Nanobody variants against a pyridoxamine 5'-phosphate oxidase domain protein

The target was a pyridoxamine 5'-phosphate oxidase N-terminal domain-containing protein from Actinomycetota.

Target sequence: MIDDTVKQLAQQPNFAALSTLMPDGRPQTHVMWVDADDEHLIINTELHRQKARNVERDPRVTVTVIDRENPYHYAEVRGHVVEVVRGDEARAHIDQLSQKYFGQDYDPANIQTERVILRIQPDEVHVR

Starting nanobody, numbered sequentially along the chain: EVQLVESGGGLVQPGGSLTLSCAASGFTDTKGYSAWYRQAPGKKRELVAGINRDGSLFYDDSVKGRFTISRDNAKNSVYLQMNSLRAEDTAVYYCARWWNLGDRGLRLVWGQGTLVTVSS

A model of the two together, with the target as the first chain:
């Protein structure tokens, strides 16, 4: 079971910083939409992106989800990707995220290759 | 159909050593991300060590300097050398590997586990 605070923060329309490892070990960090279920943090991205290639090589990640109402309240989740999901599930999921953050389905003109889901298992959780 | 089979677990005294083996069958990609996890009674399964496609290694801080992961691509096998074992290393050890499902993505596949008991 994922930490209750992490789940609550990730299911609300807060932004997350996702850090992945470049081939040389340097972190690459981007601000992302985020989601969660009972067991995982969930990130949706595209198959061609460096972060997707990074996690295929080395699945370790850090996700920091920041409460947009109180930036001193945040969860740092050190974890690892346990599944990369392609196909219809990932395509449907970006619409769900777009509804959460933007109030409408995702504009397909913004899809360059293919949406993918990263399912992330928490290893350590630090909440402020 | 893919399969991972762990072996090499057993009972060992503190300070002792064990080598765990993970034999893979059915995987066409012998260089995919591979890792060892462990689960102690009443605890969640935790990542212990991993070996990436490019051969780079990582370890949980609790085992760094004591455990070594290695891979033999010709034998399609991954190993965990465990030295200076402690009571807190007692757990069921699982190997895991990325399975490339093509258009469906990547999924970690798990072995059945091998028990390591560290007790005097």
């Amino acid at each position: 079971m994922i930490d209750d605070t992490v789940k609550q923060l990730a299911q609300q329309p807060n932004f997350a910083a996702l850090s992945t490892l470049m081939p040389d070990g340097r972190p690459q960090t981007h601000v992302m939409w985020v989601d969660a279920d009972d067991e995982h943090l969930i990130i949706n991205t595209e198959l061609h992106r460096q972060k997707a290639r990074n996690v295929e090589r080395d699945p370790r990640v850090t996700v920091t989800v920041i409460d947009r109402e109180n930036p001193y309240h945040y969860a740092e989740v050190r974890g690892h990707v346990v599944e990369v999901v392609r196909g219809d599930e990932a395509r449907a999921h970006i619409d769900q995220l777009s509804q959460k953050y933007f109030g409408q389905d995702y504009d397909p003109a913004n899809i360059q290759t293919e949406r993918v889901i990263l399912r992330i298992q928490p290893d350590e959780v630090h909440v402020r | 159909e893919v399969q991972l089979v762990e072996s090499g677990g057993g009972l060992v005294q503190p300070g002792g050593s064990l080598t765990l083996s993970c034999a893979a069958s059915g995987f066409t990609d012998t260089k995919g991300y591979s890792a060892w996890y462990r689960q102690a009674p009443g605890k969640k399964r935790e990542l212990v060590a991993g070996i990436n496609r490019d051969g780079s290694l990582f370890y949980d801080d609790s085992v760094k300097g004591r455990f070594t992961i290695s891979r033999d691509n010709a034998k399609n096998s991954v190993y965990l050398q465990m030295n200076s074992l402690r009571a807190e290393d007692t757990a069921v050890y699982y190997c895991a590997r990325w399975w490339n499902l093509g258009d469906r993505g990547l999924r970690l596949v798990w072995g059945q586990g091998t028990l390591v008991t560290v007790s005097s």

All structures and binding outcomes here were predicted by computer rather than measured.

The first variant combined W98->N and R107->K in the binder's CDR3, and its predicted binding was much weaker than that of its parent, the starting design. W98 had rested against target P59, V81 and V82 and hydrogen-bonded to the backbone of target E56, while R107 had formed a salt bridge with target E83. The variant could not be placed reliably on the target. Since lysine kept the charge, the lost ring was the likelier cause.

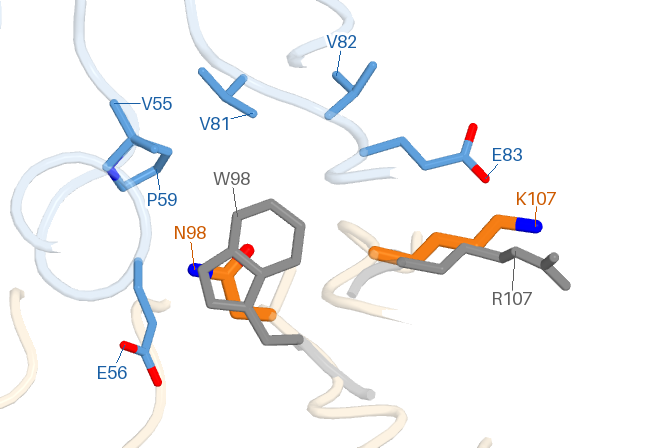
Binder W98->N and R107->K, with old side chains gray, new ones orange, and target V55, E56, P59 and V81 to E83 blue. Throughout, dashed lines are the polar contacts of just the one model drawn; a bond that most other predictions lack is treated as absent in the text.

Y33->N, alone in CDR1, made a far poorer predicted binder. The tyrosine had lain against target P59, and with asparagine no dependable complex emerged. Aromatic rings pair well with proline, and a short amide probably could not cover it.

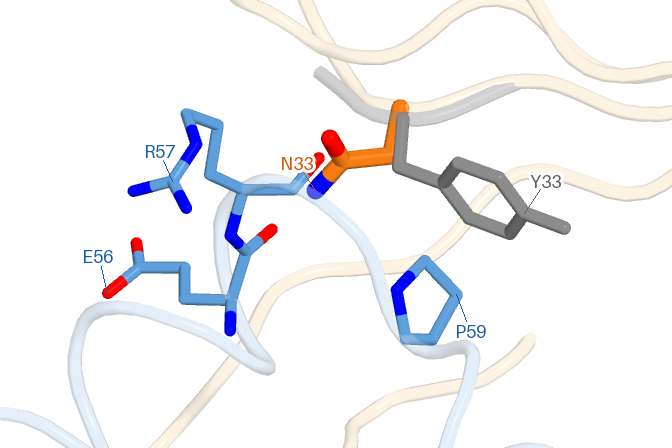
Binder Y33->N, overlaid on the parent's pose, near target E56, R57 and P59.

With G32->L, W98->N, W99->D and L106->I, the modelled interaction got much weaker. Binder G32 and W99 had made no lasting target contact, whereas W98 had covered a nonpolar patch and L106 had touched target E56 and V84. No clear binding mode remained. Suspicion again fell on the loss of W98, though the four effects could not be separated.

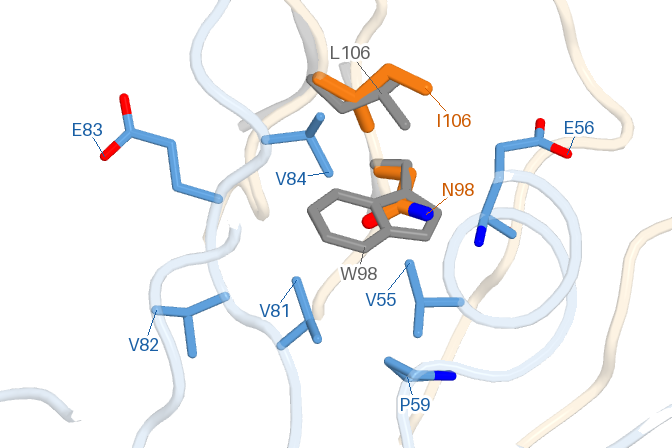
Binder W98->N and L106->I beside target E56, P59 and V81 to V84.

N52->A in CDR2 strengthened predicted binding, and this variant became the parent. The asparagine had contacted target R57 and D58 and hydrogen-bonded to the latter, while alanine touched only R57. That bond may have been worth less than the cost of stripping water from the amide, or the smaller residue may simply have fitted better.

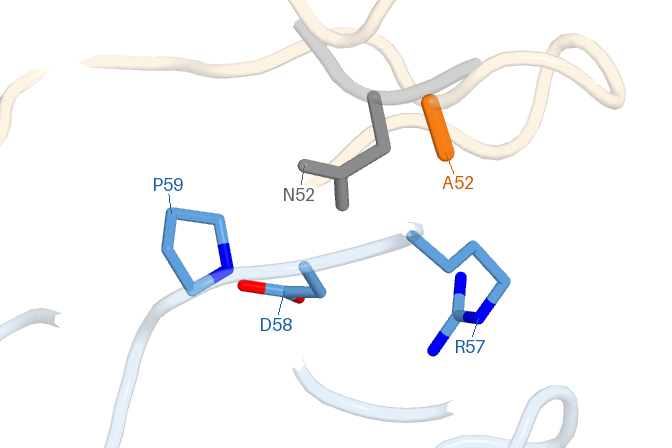
Binder N52->A next to target R57, D58 and P59.

Pairing Y33->W with W98->I left predicted binding far weaker than the new parent's. Both original rings had met target P59, and the variant had no well-defined position on the target. Isoleucine kept nonpolar character but lacked tryptophan's flat face and hydrogen-bond donor, a plausible explanation that this pair could not establish.

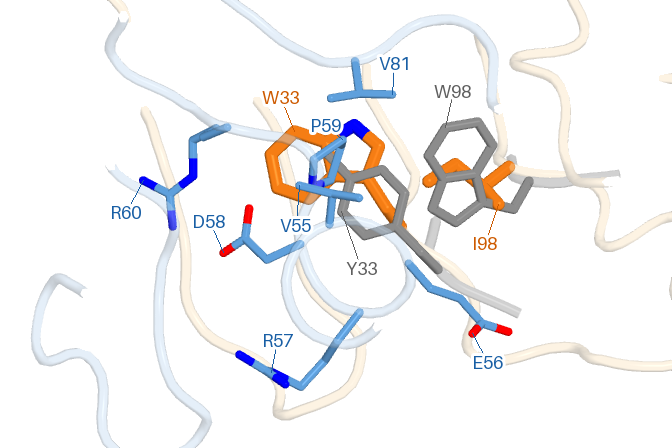
Binder Y33->W and W98->I with target V55 to R60 and V81.

The variant carrying G105->I and L106->K was a much poorer predicted binder. I105 reached target E83, and K106 formed a salt bridge with target E56 while keeping the backbone hydrogen bond to target V84. However, the packing against V84 disappeared, as did the bond from binder G102 to target R86 and the contact of binder F58 with target D58. The new charge pair apparently could not offset these losses.

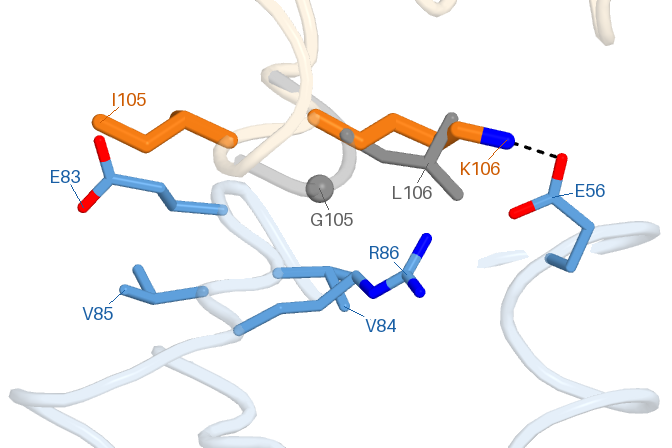
Binder G105->I and L106->K beside target E56 and E83 to R86.

Y33->W, W98->V, R104->Y and G105->F together weakened the modelled interaction greatly. In the parent, R104 had bonded backbone to backbone with target R86, and G105 had only grazed target V84 and R86. The variant gave no trustworthy complex. Shrinking W98 or crowding the loop with rings could each have contributed.

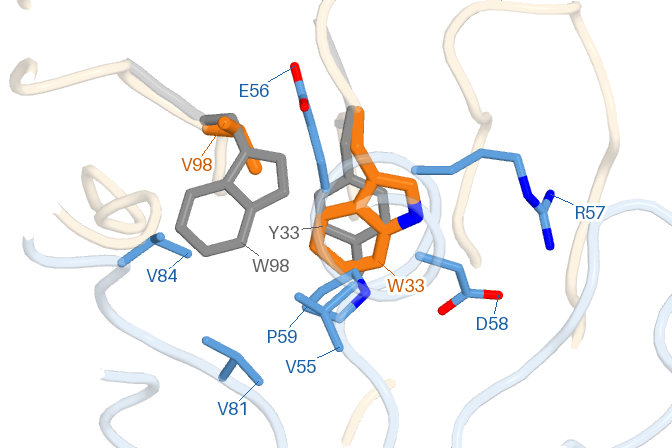
Binder W98->V and Y33->W, overlaid on the parent's pose, near target V55 to P59, V81 and V84.

Predicted binding was also much weaker with W98->D and L108->W. L108 had held target V82 through both packing and a backbone hydrogen bond, and the variant's placement was uncertain. A carboxylate would be expected to suit the proline and valines around binder position 98 poorly, though the bulk at 108 may have mattered too.

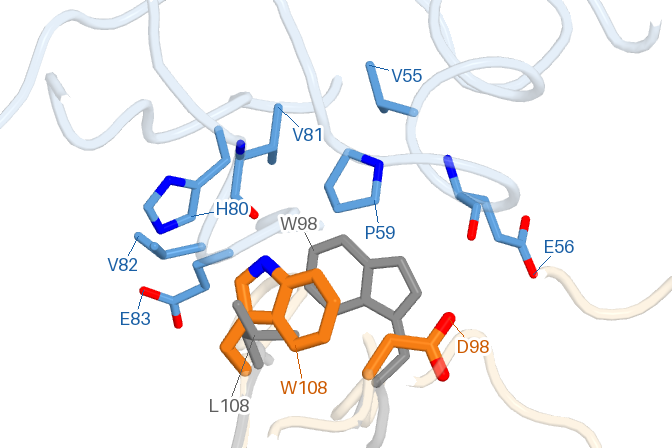
Binder W98->D and L108->W, overlaid on the parent's pose, near target E56, P59 and H80 to E83.

The single replacement L106->N gave a far poorer predicted binder. Leucine had leaned on target E56 and V84, and without it no reliable complex formed. Asparagine could in principle make the same backbone bond to target V84, which suggested that the nonpolar side chain itself was needed.

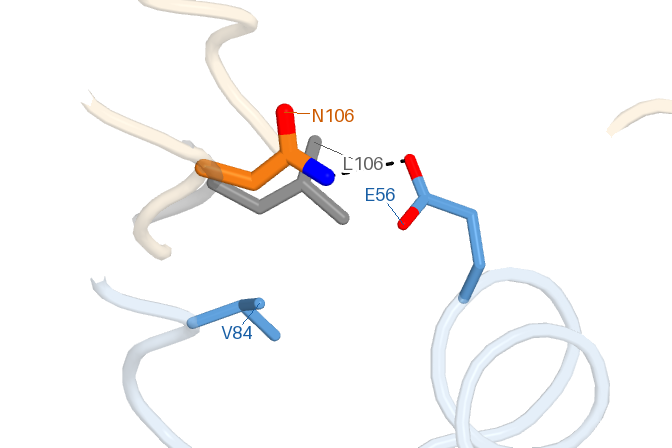
Binder L106->N with target E56 and V84.

When Y33->S, G102->A, R107->L and L108->Y were combined, the modelled interaction got much weaker. The original residues had engaged target P59, R86, E83 and V82, respectively, and the variant found no convincing fit. Losing the ring at binder position 33 had already been costly alone, so little could be concluded about the other replacements.

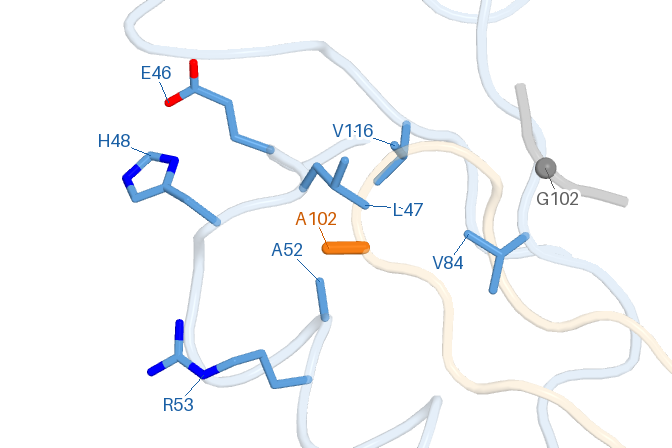
Binder G102->A, overlaid on the parent's pose, with target E46 to H48, A52, R53 and V84.

G105->N by itself made predicted binding much weaker. The asparagine touched target R86 and hydrogen-bonded to its backbone, and binder D103 gained contacts with that arginine, including a salt bridge. In exchange, binder G102 and R104 lost their backbone bonds to it, and binder F58 left target D58. Glycine probably allowed a loop shape that was worth more than the added contacts.

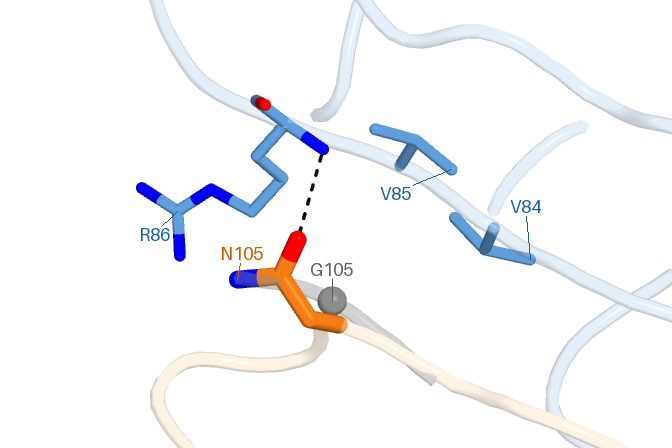
Binder G105->N alongside target V84, V85 and R86.

A variant with F58->L, W98->I, G105->A and L108->V was a far poorer predicted binder. F58 had lain against target D58 and R60, and the other three had faced the target's V81 to R86 stretch. With no dependable complex to inspect, the earlier results made binder positions 98 and 105 the leading suspects.

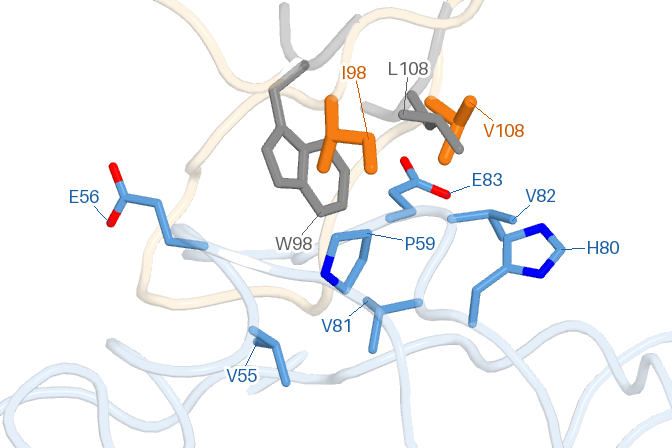
Binder W98->I and L108->V, overlaid on the parent's pose, near target E56, P59 and H80 to E83.

With Y33->W and L106->Y, the modelled interaction got stronger, and both replacements passed into the next parent. W33 covered target D58 as well as P59. Y106 kept leucine's contacts with target E56 and V84 and added a hydrogen bond to the E56 backbone. Binder R53 gained a salt bridge to target E56, although binder D29 now brought a like charge close to that glutamate. Binder R107 traded its salt bridge with target E83 for packing, and binder F58 lost target D58. Both new rings seemed to preserve nonpolar contact while extending it, but neither could be credited alone.

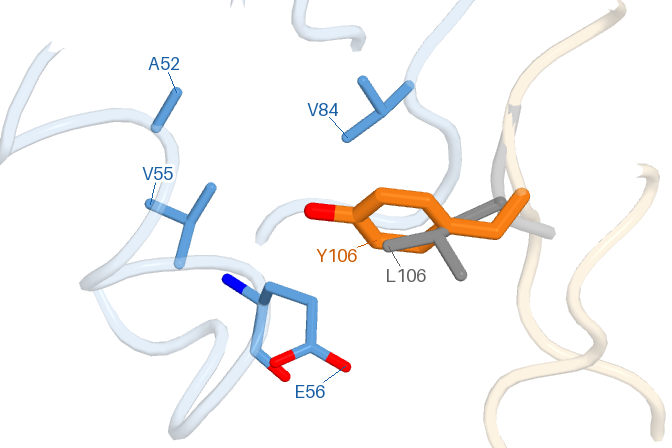
Binder L106->Y among target A52, V55, E56 and V84.

The binder replacements R53->L, D54->Q, S56->E and L108->V made predicted binding far weaker. Binder R53 and D54 had formed salt bridges with target E56 and R57, respectively, and the variant could not be positioned with any certainty. Removing both complementary charges was a likely cause, though the added glutamate and the shorter side chain at 108 were not tested separately.

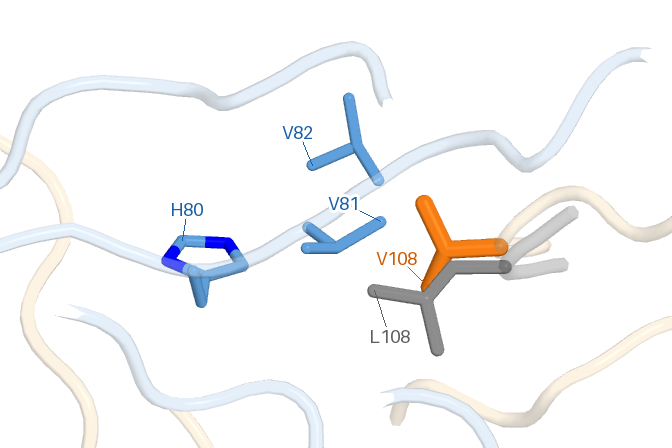
Binder L108->V beside target H80, V81 and V82.

W33->Y, S56->G, F58->H and D103->S produced a better predicted binder, which became the parent. The restored Y33 spanned target R57, D58 and P59, and H58 kept the contact with target R60 while adding a hydrogen bond to it. Binder G56 and S103 only brushed the target, like their predecessors, and binder D29 no longer sat close to target E56. The new bond and the eased repulsion may both have helped. Tryptophan at binder position 33 was evidently dispensable.

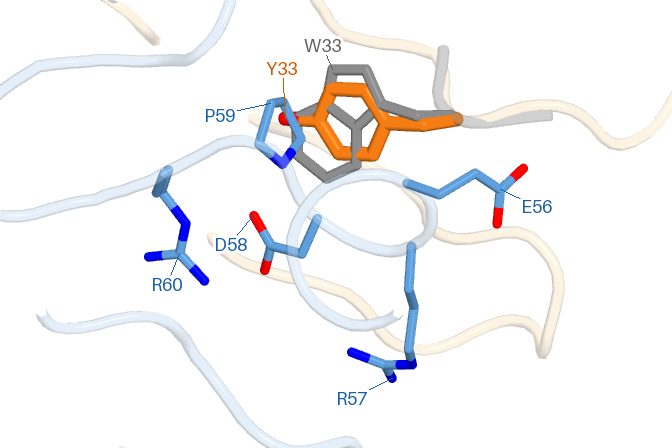
Binder W33->Y against target E56 to R60.

After Y106->N, the modelled interaction was much weaker. Asparagine hydrogen-bonded to target E56 and kept the backbone bond to target V84, but packed against neither. Binder R53 also lost its salt bridge, and binder W98 lost a bond to the backbone of target V55. As with the earlier lysine and asparagine here, a polar side chain seemed a poor substitute for covering the valine.

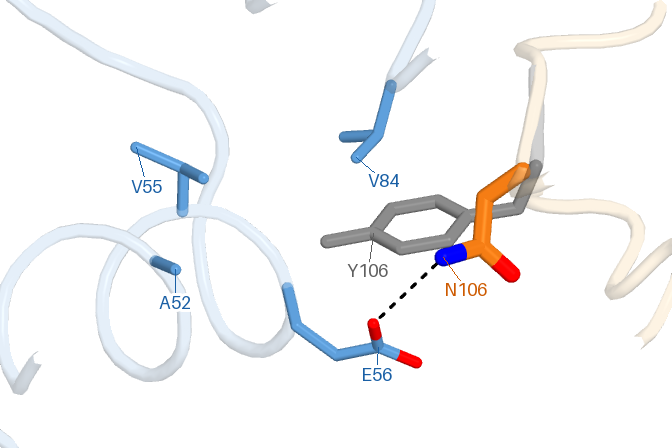
Binder Y106->N among target A52, V55, E56 and V84.

Combining G56->Y, R104->K, G105->N and L108->F gave weaker predicted binding. F108 added contacts with target P59 and H80, binder W98 reached target E83 and V84, and Y56 stayed peripheral. K104 left target R86 to touch target L47 and form a salt bridge with target E56, which binder R53 no longer did. Binder S103 took over from G102 in bonding to target R86, and binder Y33 lost target R57. The loop seemed to have rearranged, as with G105->N alone, though that replacement was not isolated here.

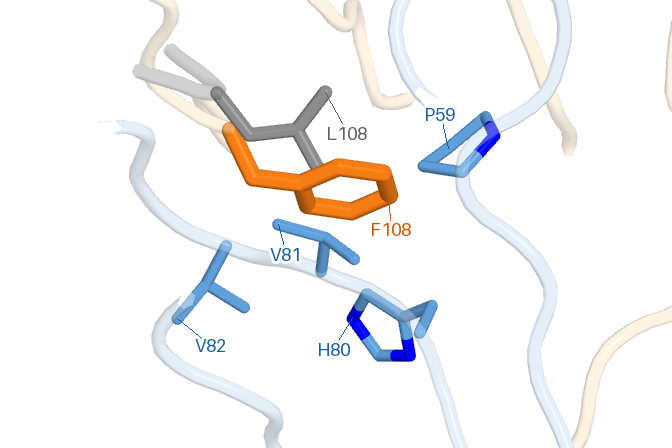
Binder L108->F with target P59, H80, V81 and V82.

W98->L on its own made a poorer predicted binder. Leucine touched only target E56, giving up the packing with target P59, V81 and V82 and the hydrogen bonds to the V55 and E56 backbones. Binder Y33 also lost target R57, and binder R53 lost its salt bridge. Hydrophobicity alone apparently could not replace the indole's reach and its NH donor.

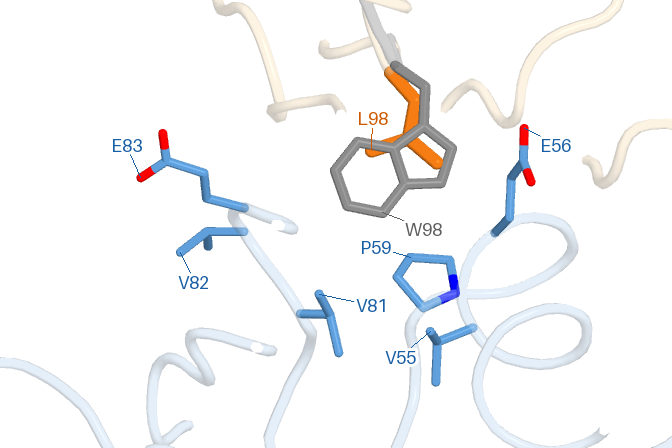
Binder W98->L near target V55, E56, P59 and V81 to E83.

The best design overall differed from the start by N52->A, S56->G, F58->H, D103->S and L106->Y, and its predicted binding was much stronger than the start's, with a confidently modelled interface.

Final sequence: EVQLVESGGGLVQPGGSLTLSCAASGFTDTKGYSAWYRQAPGKKRELVAGIARDGGLHYDDSVKGRFTISRDNAKNSVYLQMNSLRAEDTAVYYCARWWNLGSRGYRLVWGQGTLVTVSS

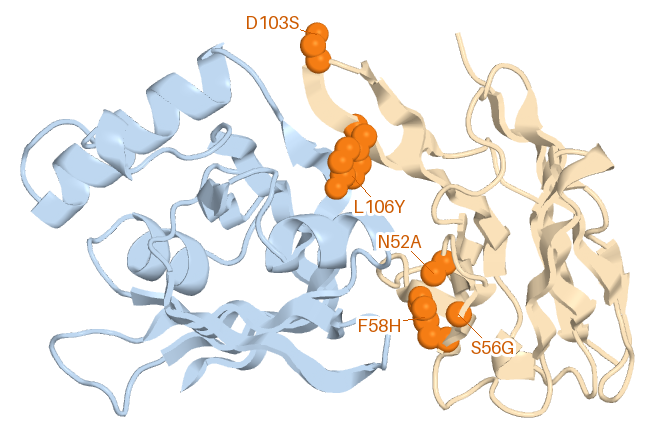
The whole final complex, with the target pale blue, the binder pale orange and side chains that differ from the start as orange spheres.

Against this target, the predictions favored a CDR3 whose backbone bonded to target V82, V84 and R86 through binder positions 108, 106, 104 and 102, with glycine at 105 probably permitting that shape. The key binder side chains were tryptophan at 98 over target P59, V81 and V82, an aromatic ring at 33 on target P59, and a large, mostly nonpolar residue at 106 against target E56 and V84, tyrosine in the best design. In CDR2, alanine was preferred to asparagine at 52. Support for binder R53 and D54 opposite target E56 and R57, for binder H58 at target R60 and for binder L108 on target V82 was less direct, coming only from combined replacements.

The predictions disfavored smaller residues at binder position 98, short polar ones at 33 or 106, and a side chain at 105. Extra hydrogen bonds and salt bridges did not help when they came at the expense of the central packing or the loop's backbone bonds.